How does one protein grip another whose surface offers few charges to pair with? The site considered here, on a DUF3077 domain-containing protein, is mostly helical and rich in leucine, alanine and valine, with scattered hydroxyl groups and an occasional acid. A binder has to cover the nonpolar side chains without leaving the polar ones buried and unpartnered.

Target sequence: MQMDYATSASHLFDPDLPTASAVLVSLSCVATRYAVNPSEDLALLGCSLAQTLMAPEYAESGLIQTAAKQLLQDWQALLQAHQAMAMQQAITDGLPQSTTLQ

Starting minibinder: SDELDELLEILEKLAPDNPKLRIIVRIMKPLVEIVRAMIEEKKKEEDDGDGIEELKEILEIFKIHLQRLKSFLKSQN

Computed backbone of the complex, before any changes:
Amino acid sequence: MQMDYATSASHLFDPDLPTASAVLVSLSCVATRYAVNPSEDLALLGCSLAQTLMAPEYAESGLIQTAAKQLLQDWQALLQAHQAMAMQQAITDGLPQSTTLQ
Amino acid sequence: SDELDELLEILEKLAPDNPKLRIIVRIMKPLVEIVRAMIEEKKKEEDDGDGIEELKEILEIFKIHLQRLKSFLKSQN
């Protein structure tokens, strides 16, 4: 069992109650990494972090909540573009291949 | 002065045909607005200079990330 009690007010492995600072820094890091190497996984993480930021514990005012919703919508658009591109690629390749975990 | 806003403007001008860079500028603008709004909320609470300094340090981290991205993109020529 690995316990990191030095950051005890924050559960960075558990999205239930990360600190606002950790969420904000992670969003900047994810955005920068996405710019270098766009991927569906990074877009999904961006969506998750932006949705966490919308919780009332972080978004105390309507201004913050409106900005967090815009952030989430932007990440959702990126995620949807990756998902649409993956679907189009599978159709173009004539792909009967399901990923059977064999 | 707002060095973050200048950085975002520079990044936008550097890559008119670079969709990755446009996406990042679009994403980072609301994020900067969120942190600025949190700073304004803490000023209204009258009671937490340390919380305000923490949020200002987050803006400095954003600047560092954007500066690194700018350097990376220029090095890709």
């Amino acid at each position: 069992m690995q316990m990191d009690y030095a950051t005890s007010a924050s559960h960075l492995f558990d999205p239930d109650l990360p600190t606002a600072s950790a969420v904000l820094v992670s969003l900047s890091c994810v955005a920068t990494r996405y710019a270098v190497n766009p991927s569906e996984d990074l877009a999904l993480l961006g969506c998750s972090l932006a949705q966490t930021l919308m919780a009332p514990e972080y978004a105390e005012s309507g201004l913050i909540q409106t900005a967090a919703k815009q952030l989430l919508q932007d990440w959702q658009a990126l995620l949807q573009a990756h998902q649409a591109m993956a679907m189009q690629q599978a159709i173009t390749d004539g792909l009967p291949q399901s990923t059977t975990l064999q | 002065s707002d060095e973050l806003d200048e950085l975002l403007e520079i990044l936008e001008k550097l890559a008119p045909d670079n969709p990755k860079l446009r996406i990042i500028v679009r994403i980072m603008k609301p994020l900067v607005e969120i942190v600025r709004a949190m700073i304004e909320e803490k000023k209204k609470e009258e009671d937490d200079g340390d919380g305000i300094e923490e949020l200002k340090e987050i803006l400095e981290i954003f600047k560092i990330h954007l500066q690194r991205l700018k350097s990376f993109l220029k090095s890709q020529n």

All structures and binding effects are evaluated by computation, and none is measured. The binder meets the target with its second and third helices. Each mutant is made from the working design, the best so far, and compared with it. Target residues are always identified as such; all others belong to the binder.

## Mutant 1: p.Val35Gln + p.Leu69Phe

Val35, in helix 2, rests on target Leu24, and Leu69, in helix 3, on target Ala35. Modelled in the complex, this mutant seems a weaker binder. Phe69 spreads over target Thr32, Ala35 and Val36, but Gln35 only grazes the leucine. A polar amide may suit that spot poorly, although either substitution could be responsible.

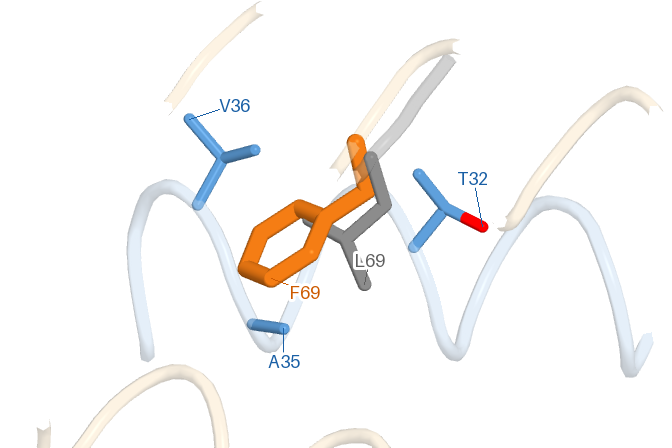
Substitution p.Leu69Phe beside target Thr32, Ala35 and Val36, with the old side chain gray, the new one orange and target residues blue. Dashes in these pictures mark polar contacts in a single prediction; the description keeps to bonds found in a majority of the models.

## Mutant 2: p.Glu41Tyr

Glu41, in helix 2, just brushes target Ser61 and Ile64. The prediction is a gain in affinity, and the substitution is kept. Tyr41 lies against Glu60 in a target loop. The ring probably adds packing surface while removing a negative charge near that acid.

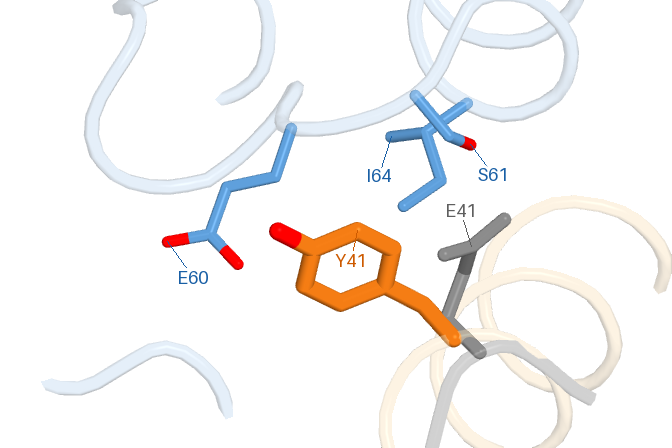
Substitution p.Glu41Tyr with target Glu60, Ser61 and Ile64.

## Mutant 3: p.Met28Ile + p.Ile34Arg

In helix 2, Met28 touches target Ser28, while Ile34 sits against target Leu53, Ala67 and Ala68. The mutant is predicted to bind far worse, and no reliable bound arrangement emerges. Forcing a long, charged arginine into a nonpolar patch is a plausible cause, though branching at position 28 may also matter.

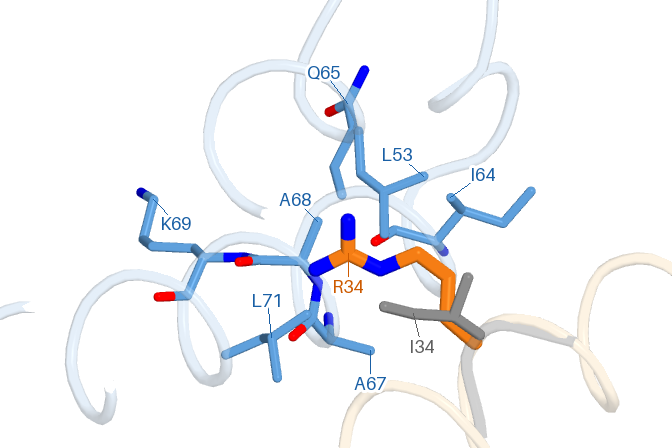
Substitution p.Ile34Arg, overlaid on the earlier design's pose, near target Leu53, Ala67, Ala68 and Leu71.

## Mutant 4: p.Phe72His

Phe72, in helix 3, leans on target Val36. Against the working design, the mutant ties on predicted affinity and is not adopted. His72 touches the same valine, suggesting that either ring can supply this contact.

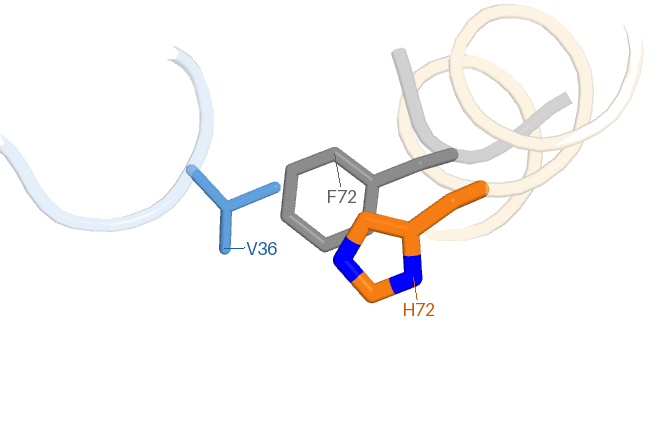
Substitution p.Phe72His beside target Val36.

## Mutant 5: p.Ile24Val + p.Phe62Arg

Ile24, in helix 2, contacts target Ala31, Tyr34 and Ala35; Phe62, in helix 3, covers target Leu24 and Ser28. With both substitutions, binding is expected to fall sharply. The binder can no longer be placed with confidence. Burying a charge beside leucine is probably costly, but shortening Ile24 could contribute too.

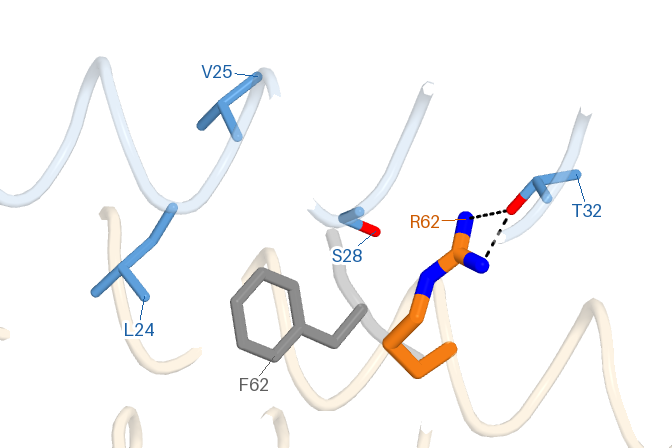
Substitution p.Phe62Arg with target Leu24, Val25, Ser28 and Thr32.

## Mutant 6: p.Ile24Val + p.Ile39Leu

Ile24, on target Ala31, Tyr34 and Ala35, now changes alongside Ile39, a helix 2 residue with no lasting target contact. In the model, this appears a much weaker binder. Val24 retains only target Ala35, and Tyr41 leaves target Glu60. Both mutants containing Val24 fare badly, which points toward its missing methyl group, although Leu39 might disturb the binder's own packing.

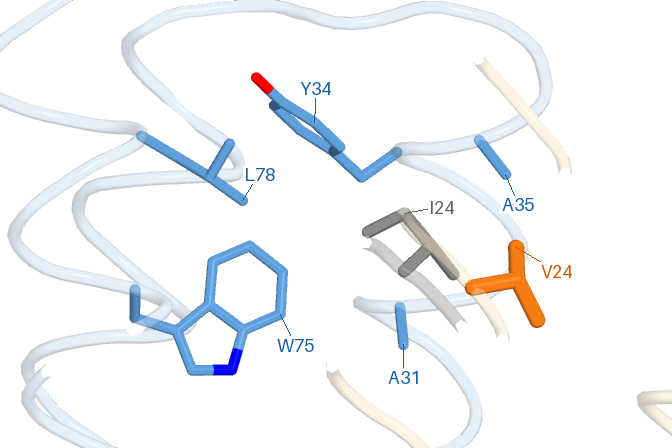
Substitution p.Ile24Val among target Ala31, Tyr34, Ala35, Trp75 and Leu78.

## Mutant 7: p.Ile58Val + p.Phe62Ile

These helix 3 neighbours share target Leu24, with Ile58 also touching target Ser21 and Phe62 target Ser28. The computed result is higher affinity, so both substitutions enter the working design. Val58 keeps those partners and adds target Val25, Ile62 scarcely reaches target Ser28, and Met38 trades target Leu24 for target Tyr58. Smaller nonpolar side chains may let the helices settle more comfortably.

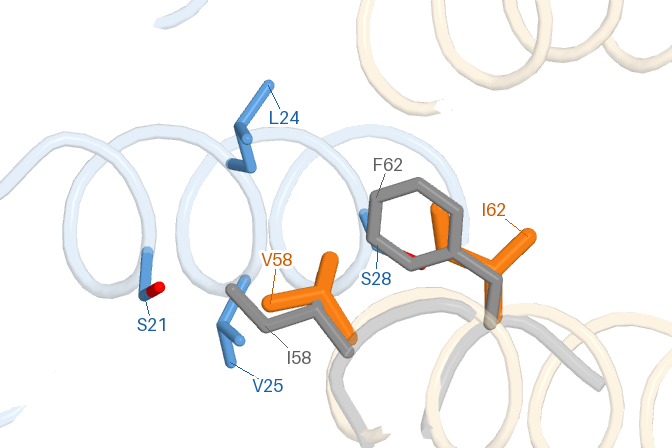
Substitutions p.Ile58Val + p.Phe62Ile facing target Ser21, Leu24, Val25 and Ser28.

## Mutant 8: p.Lys20Ala + p.Leu31Ile

In helix 2, Lys20 hydrogen-bonds to the backbone of target Val36, and Leu31 nestles against target Leu27 and Ser28. The mutant probably binds worse, according to the prediction. Ala20 has no stable partner, while Ile31 exchanges target Ser28 for target Leu71. The lost hydrogen bond could matter, as could moving the branch at position 31 closer to the backbone.

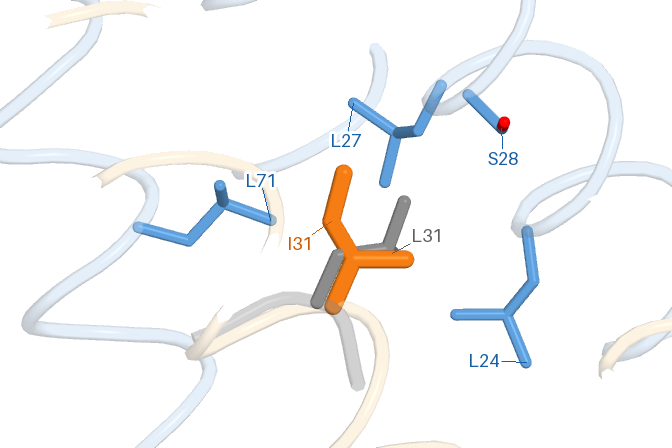
Substitution p.Leu31Ile with target Leu24, Leu27, Ser28 and Leu71.

## Mutant 9: p.Lys20Gly + p.Ile23Glu

Lys20 bonds to the backbone of target Val36, and Ile23, a turn along, touches target Tyr34. Predicted affinity is about level with that of the working design, which stays. Gly20 makes no persistent contact, and Glu23 lies on target Leu78. The lysine's hydrogen bond thus looks dispensable, shifting suspicion in the previous mutant toward Ile31.

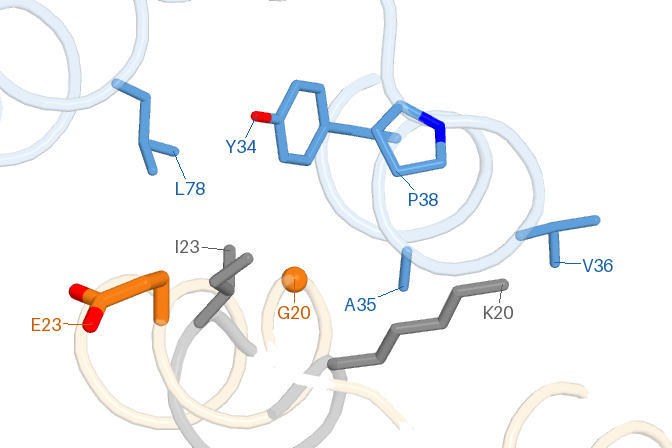
Substitutions p.Lys20Gly + p.Ile23Glu near target Tyr34, Val36 and Leu78.

## Mutant 10: p.Pro30Asp + p.Ile34Ser

Pro30, in helix 2, meets target Gln70 and Leu71; Ile34 meets target Leu53, Ala67, Ala68 and Leu71. Binding is expected to stay about level, and neither substitution is retained. Asp30 keeps target Leu71 but approaches the like charge of target Asp74, and Ser34 makes only glancing contacts. These contacts do not explain the tie. Perhaps removing proline from a helix offsets the lost packing.

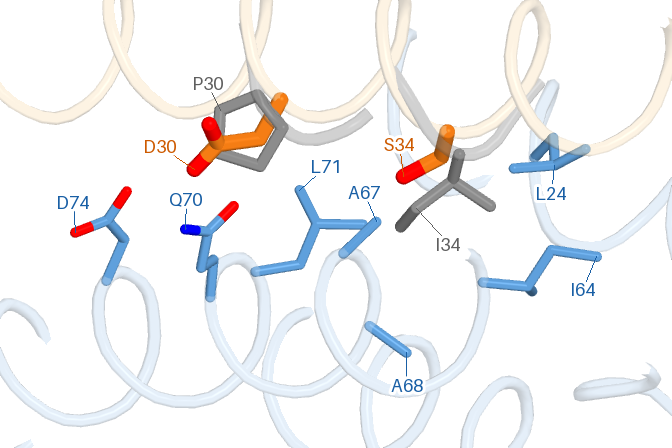
Substitutions p.Pro30Asp + p.Ile34Ser with target Ala67, Ala68, Gln70, Leu71 and Asp74.

## Mutant 11: p.Leu69Gln

Leu69 at this stage rests on target Thr32. As modelled, the mutant seems a weaker binder. Gln69 hardly reaches the threonine, and other helix 3 contacts with target Ser21, Val25 and Cys29 disappear. This isolated change suggests that a nonpolar side chain here helps seat the whole helix.

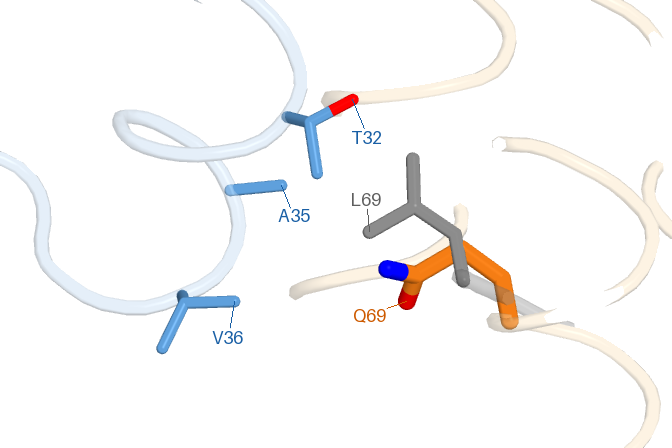
Substitution p.Leu69Gln beside target Thr32, Ala35 and Val36.

## Mutant 12: p.Arg26His + p.Val58Leu

Arg26, in helix 2, forms a salt bridge with target Asp74, while Val58 contacts target Ser21, Leu24 and Val25. The prediction is a large loss in affinity, with no dependable structure of the complex. Histidine, shorter and mostly neutral, is unlikely to preserve the bridge, and leucine may fit poorly where the beta-branched valine and isoleucine are accepted. The two effects cannot be separated.

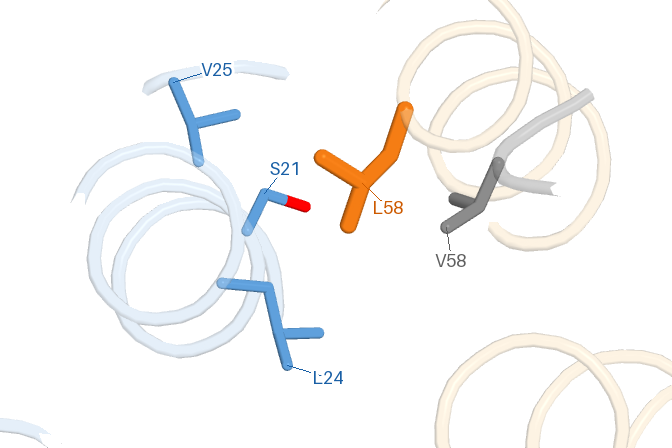
Substitution p.Val58Leu facing target Ser21, Leu24 and Val25.

## Mutant 13: p.Glu33Ile + p.Leu69Ile

Glu33, in helix 2, skims target Ala67, and Leu69 touches target Thr32. The mutant is predicted to bind better and becomes the working design. Ile33 covers target Leu63 and Ala67, while Ile69 spans target Thr32 and Ala35. Both extend nonpolar packing, so either or both may supply the gain.

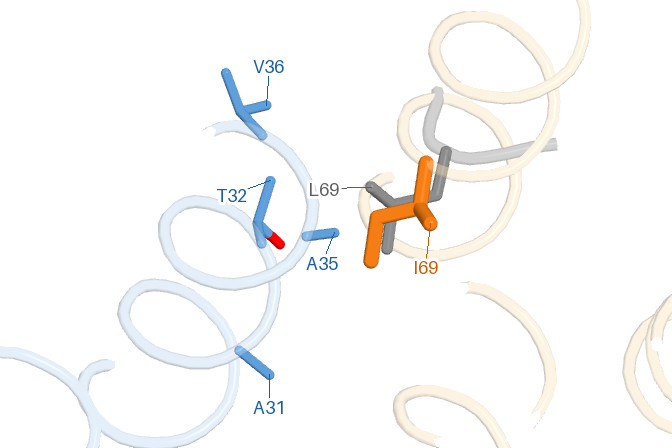
Substitution p.Leu69Ile with target Ala31, Thr32, Ala35 and Val36.

## Mutant 14: p.Leu31Ala + p.Glu54Ala

Leu31 lies on target Leu27 and Ser28, and Glu54, in helix 3, on target Ser21. Against the working design, the mutant loses heavily on predicted affinity. Ala31 merely brushes target Leu24, as Ala54 does target Ser21. Truncating the leucine probably leaves a hollow in the middle of the interface, though the glutamate's loss may add to the cost.

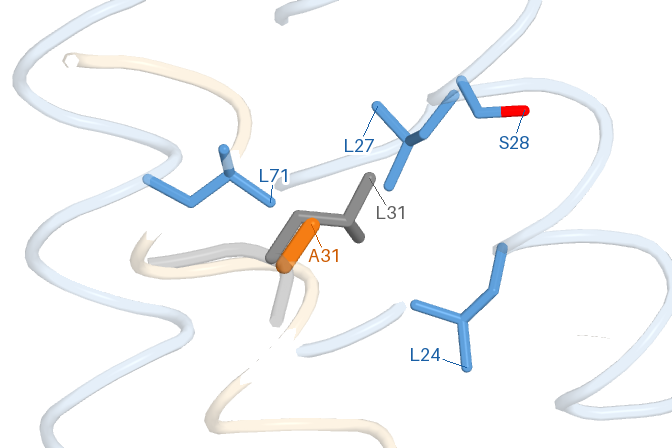
Substitution p.Leu31Ala among target Leu24, Leu27, Ser28 and Leu71.

## Mutant 15: p.Leu31Val + p.Ala37Ile

Leu31 contacts target Leu27 and Ser28; Ala37, further along helix 2, contacts target Leu63 and Ile64. Binding is expected to drop steeply. Val31 touches only target Leu71. Ile37 keeps the alanine's partners, but Ile33 loses its own. Valine may be too short to replace leucine, and extra bulk at position 37 may push the neighbouring turn away.

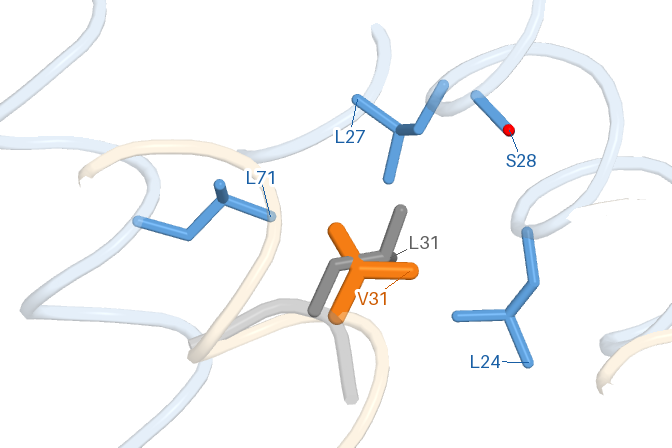
Substitution p.Leu31Val near target Leu24, Leu27, Ser28 and Leu71.

## Mutant 16: p.Pro30Ser + p.His65Asp

Pro30 touches target Leu71. His65, in helix 3, lies against target Ser28 and Cys29 and hydrogen-bonds to the serine. The modelled mutant appears a stronger binder, and both substitutions are kept. Ser30 still meets target Leu71, while Asp65 preserves the hydrogen bond and contacts target Thr32. Serine may regularize helix 2 by restoring a backbone NH, and aspartate may be a better partner for the target's hydroxyl; neither is tested alone.

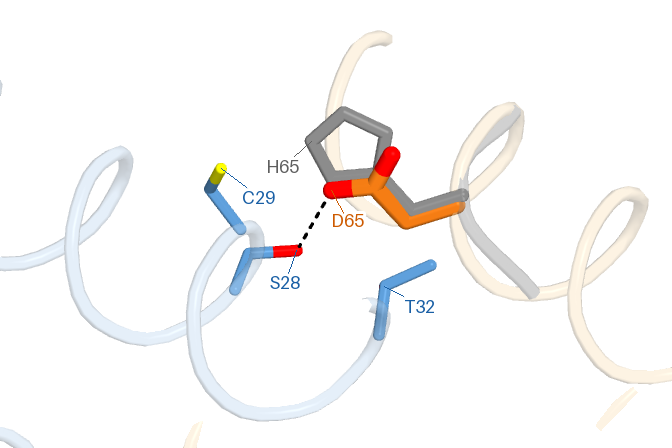
Substitution p.His65Asp with target Ser28, Cys29 and Thr32.

## The resulting design

The best design overall carries p.Pro30Ser + p.Glu33Ile + p.Glu41Tyr + p.Ile58Val + p.Phe62Ile + p.His65Asp + p.Leu69Ile. It is predicted to bind far better than the starting minibinder, through a confidently modelled interface.

Final sequence: SDELDELLEILEKLAPDNPKLRIIVRIMKSLVIIVRAMIEYKKKEEDDGDGIEELKEVLEIIKIDLQRIKSFLKSQN

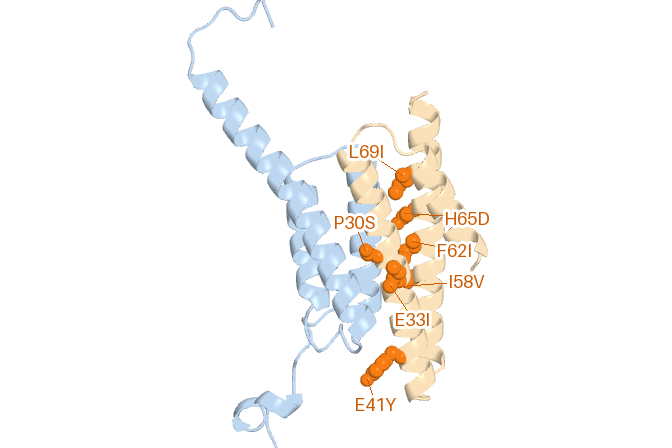
The final complex, with the target pale blue, the binder pale orange and side chains that differ from the start as orange spheres.

## What this target wants

On helix 2, the predictions favor a nonpolar ridge with particular shapes: isoleucine at 24 against target Ala31, Tyr34, Trp75 and Leu78, and leucine at 31 against target Leu27, Ser28 and Leu71. Ile33, Ile34, Val35, a small Ala37 and Met38 continue that ridge. Around it, they favor Arg26 paired with target Asp74, serine at 30, and tyrosine at 41 beside target Glu60.

On helix 3, they favor compact aliphatic residues at 58, 62 and 69, and a hydrogen-bond partner for target Ser28 at 65. Position 72 accepts either ring tried, and positions 20 and 23 on helix 2 also look tolerant.

The predictions argue against shortening Ile24, reshaping Leu31, giving up the salt bridge, and placing arginine at 34 or 62, leucine at 58, or glutamine at 35 or 69. Only positions 41, 69 and 72 are tested singly, so the other preferences remain inferences from paired substitutions and modelled contacts.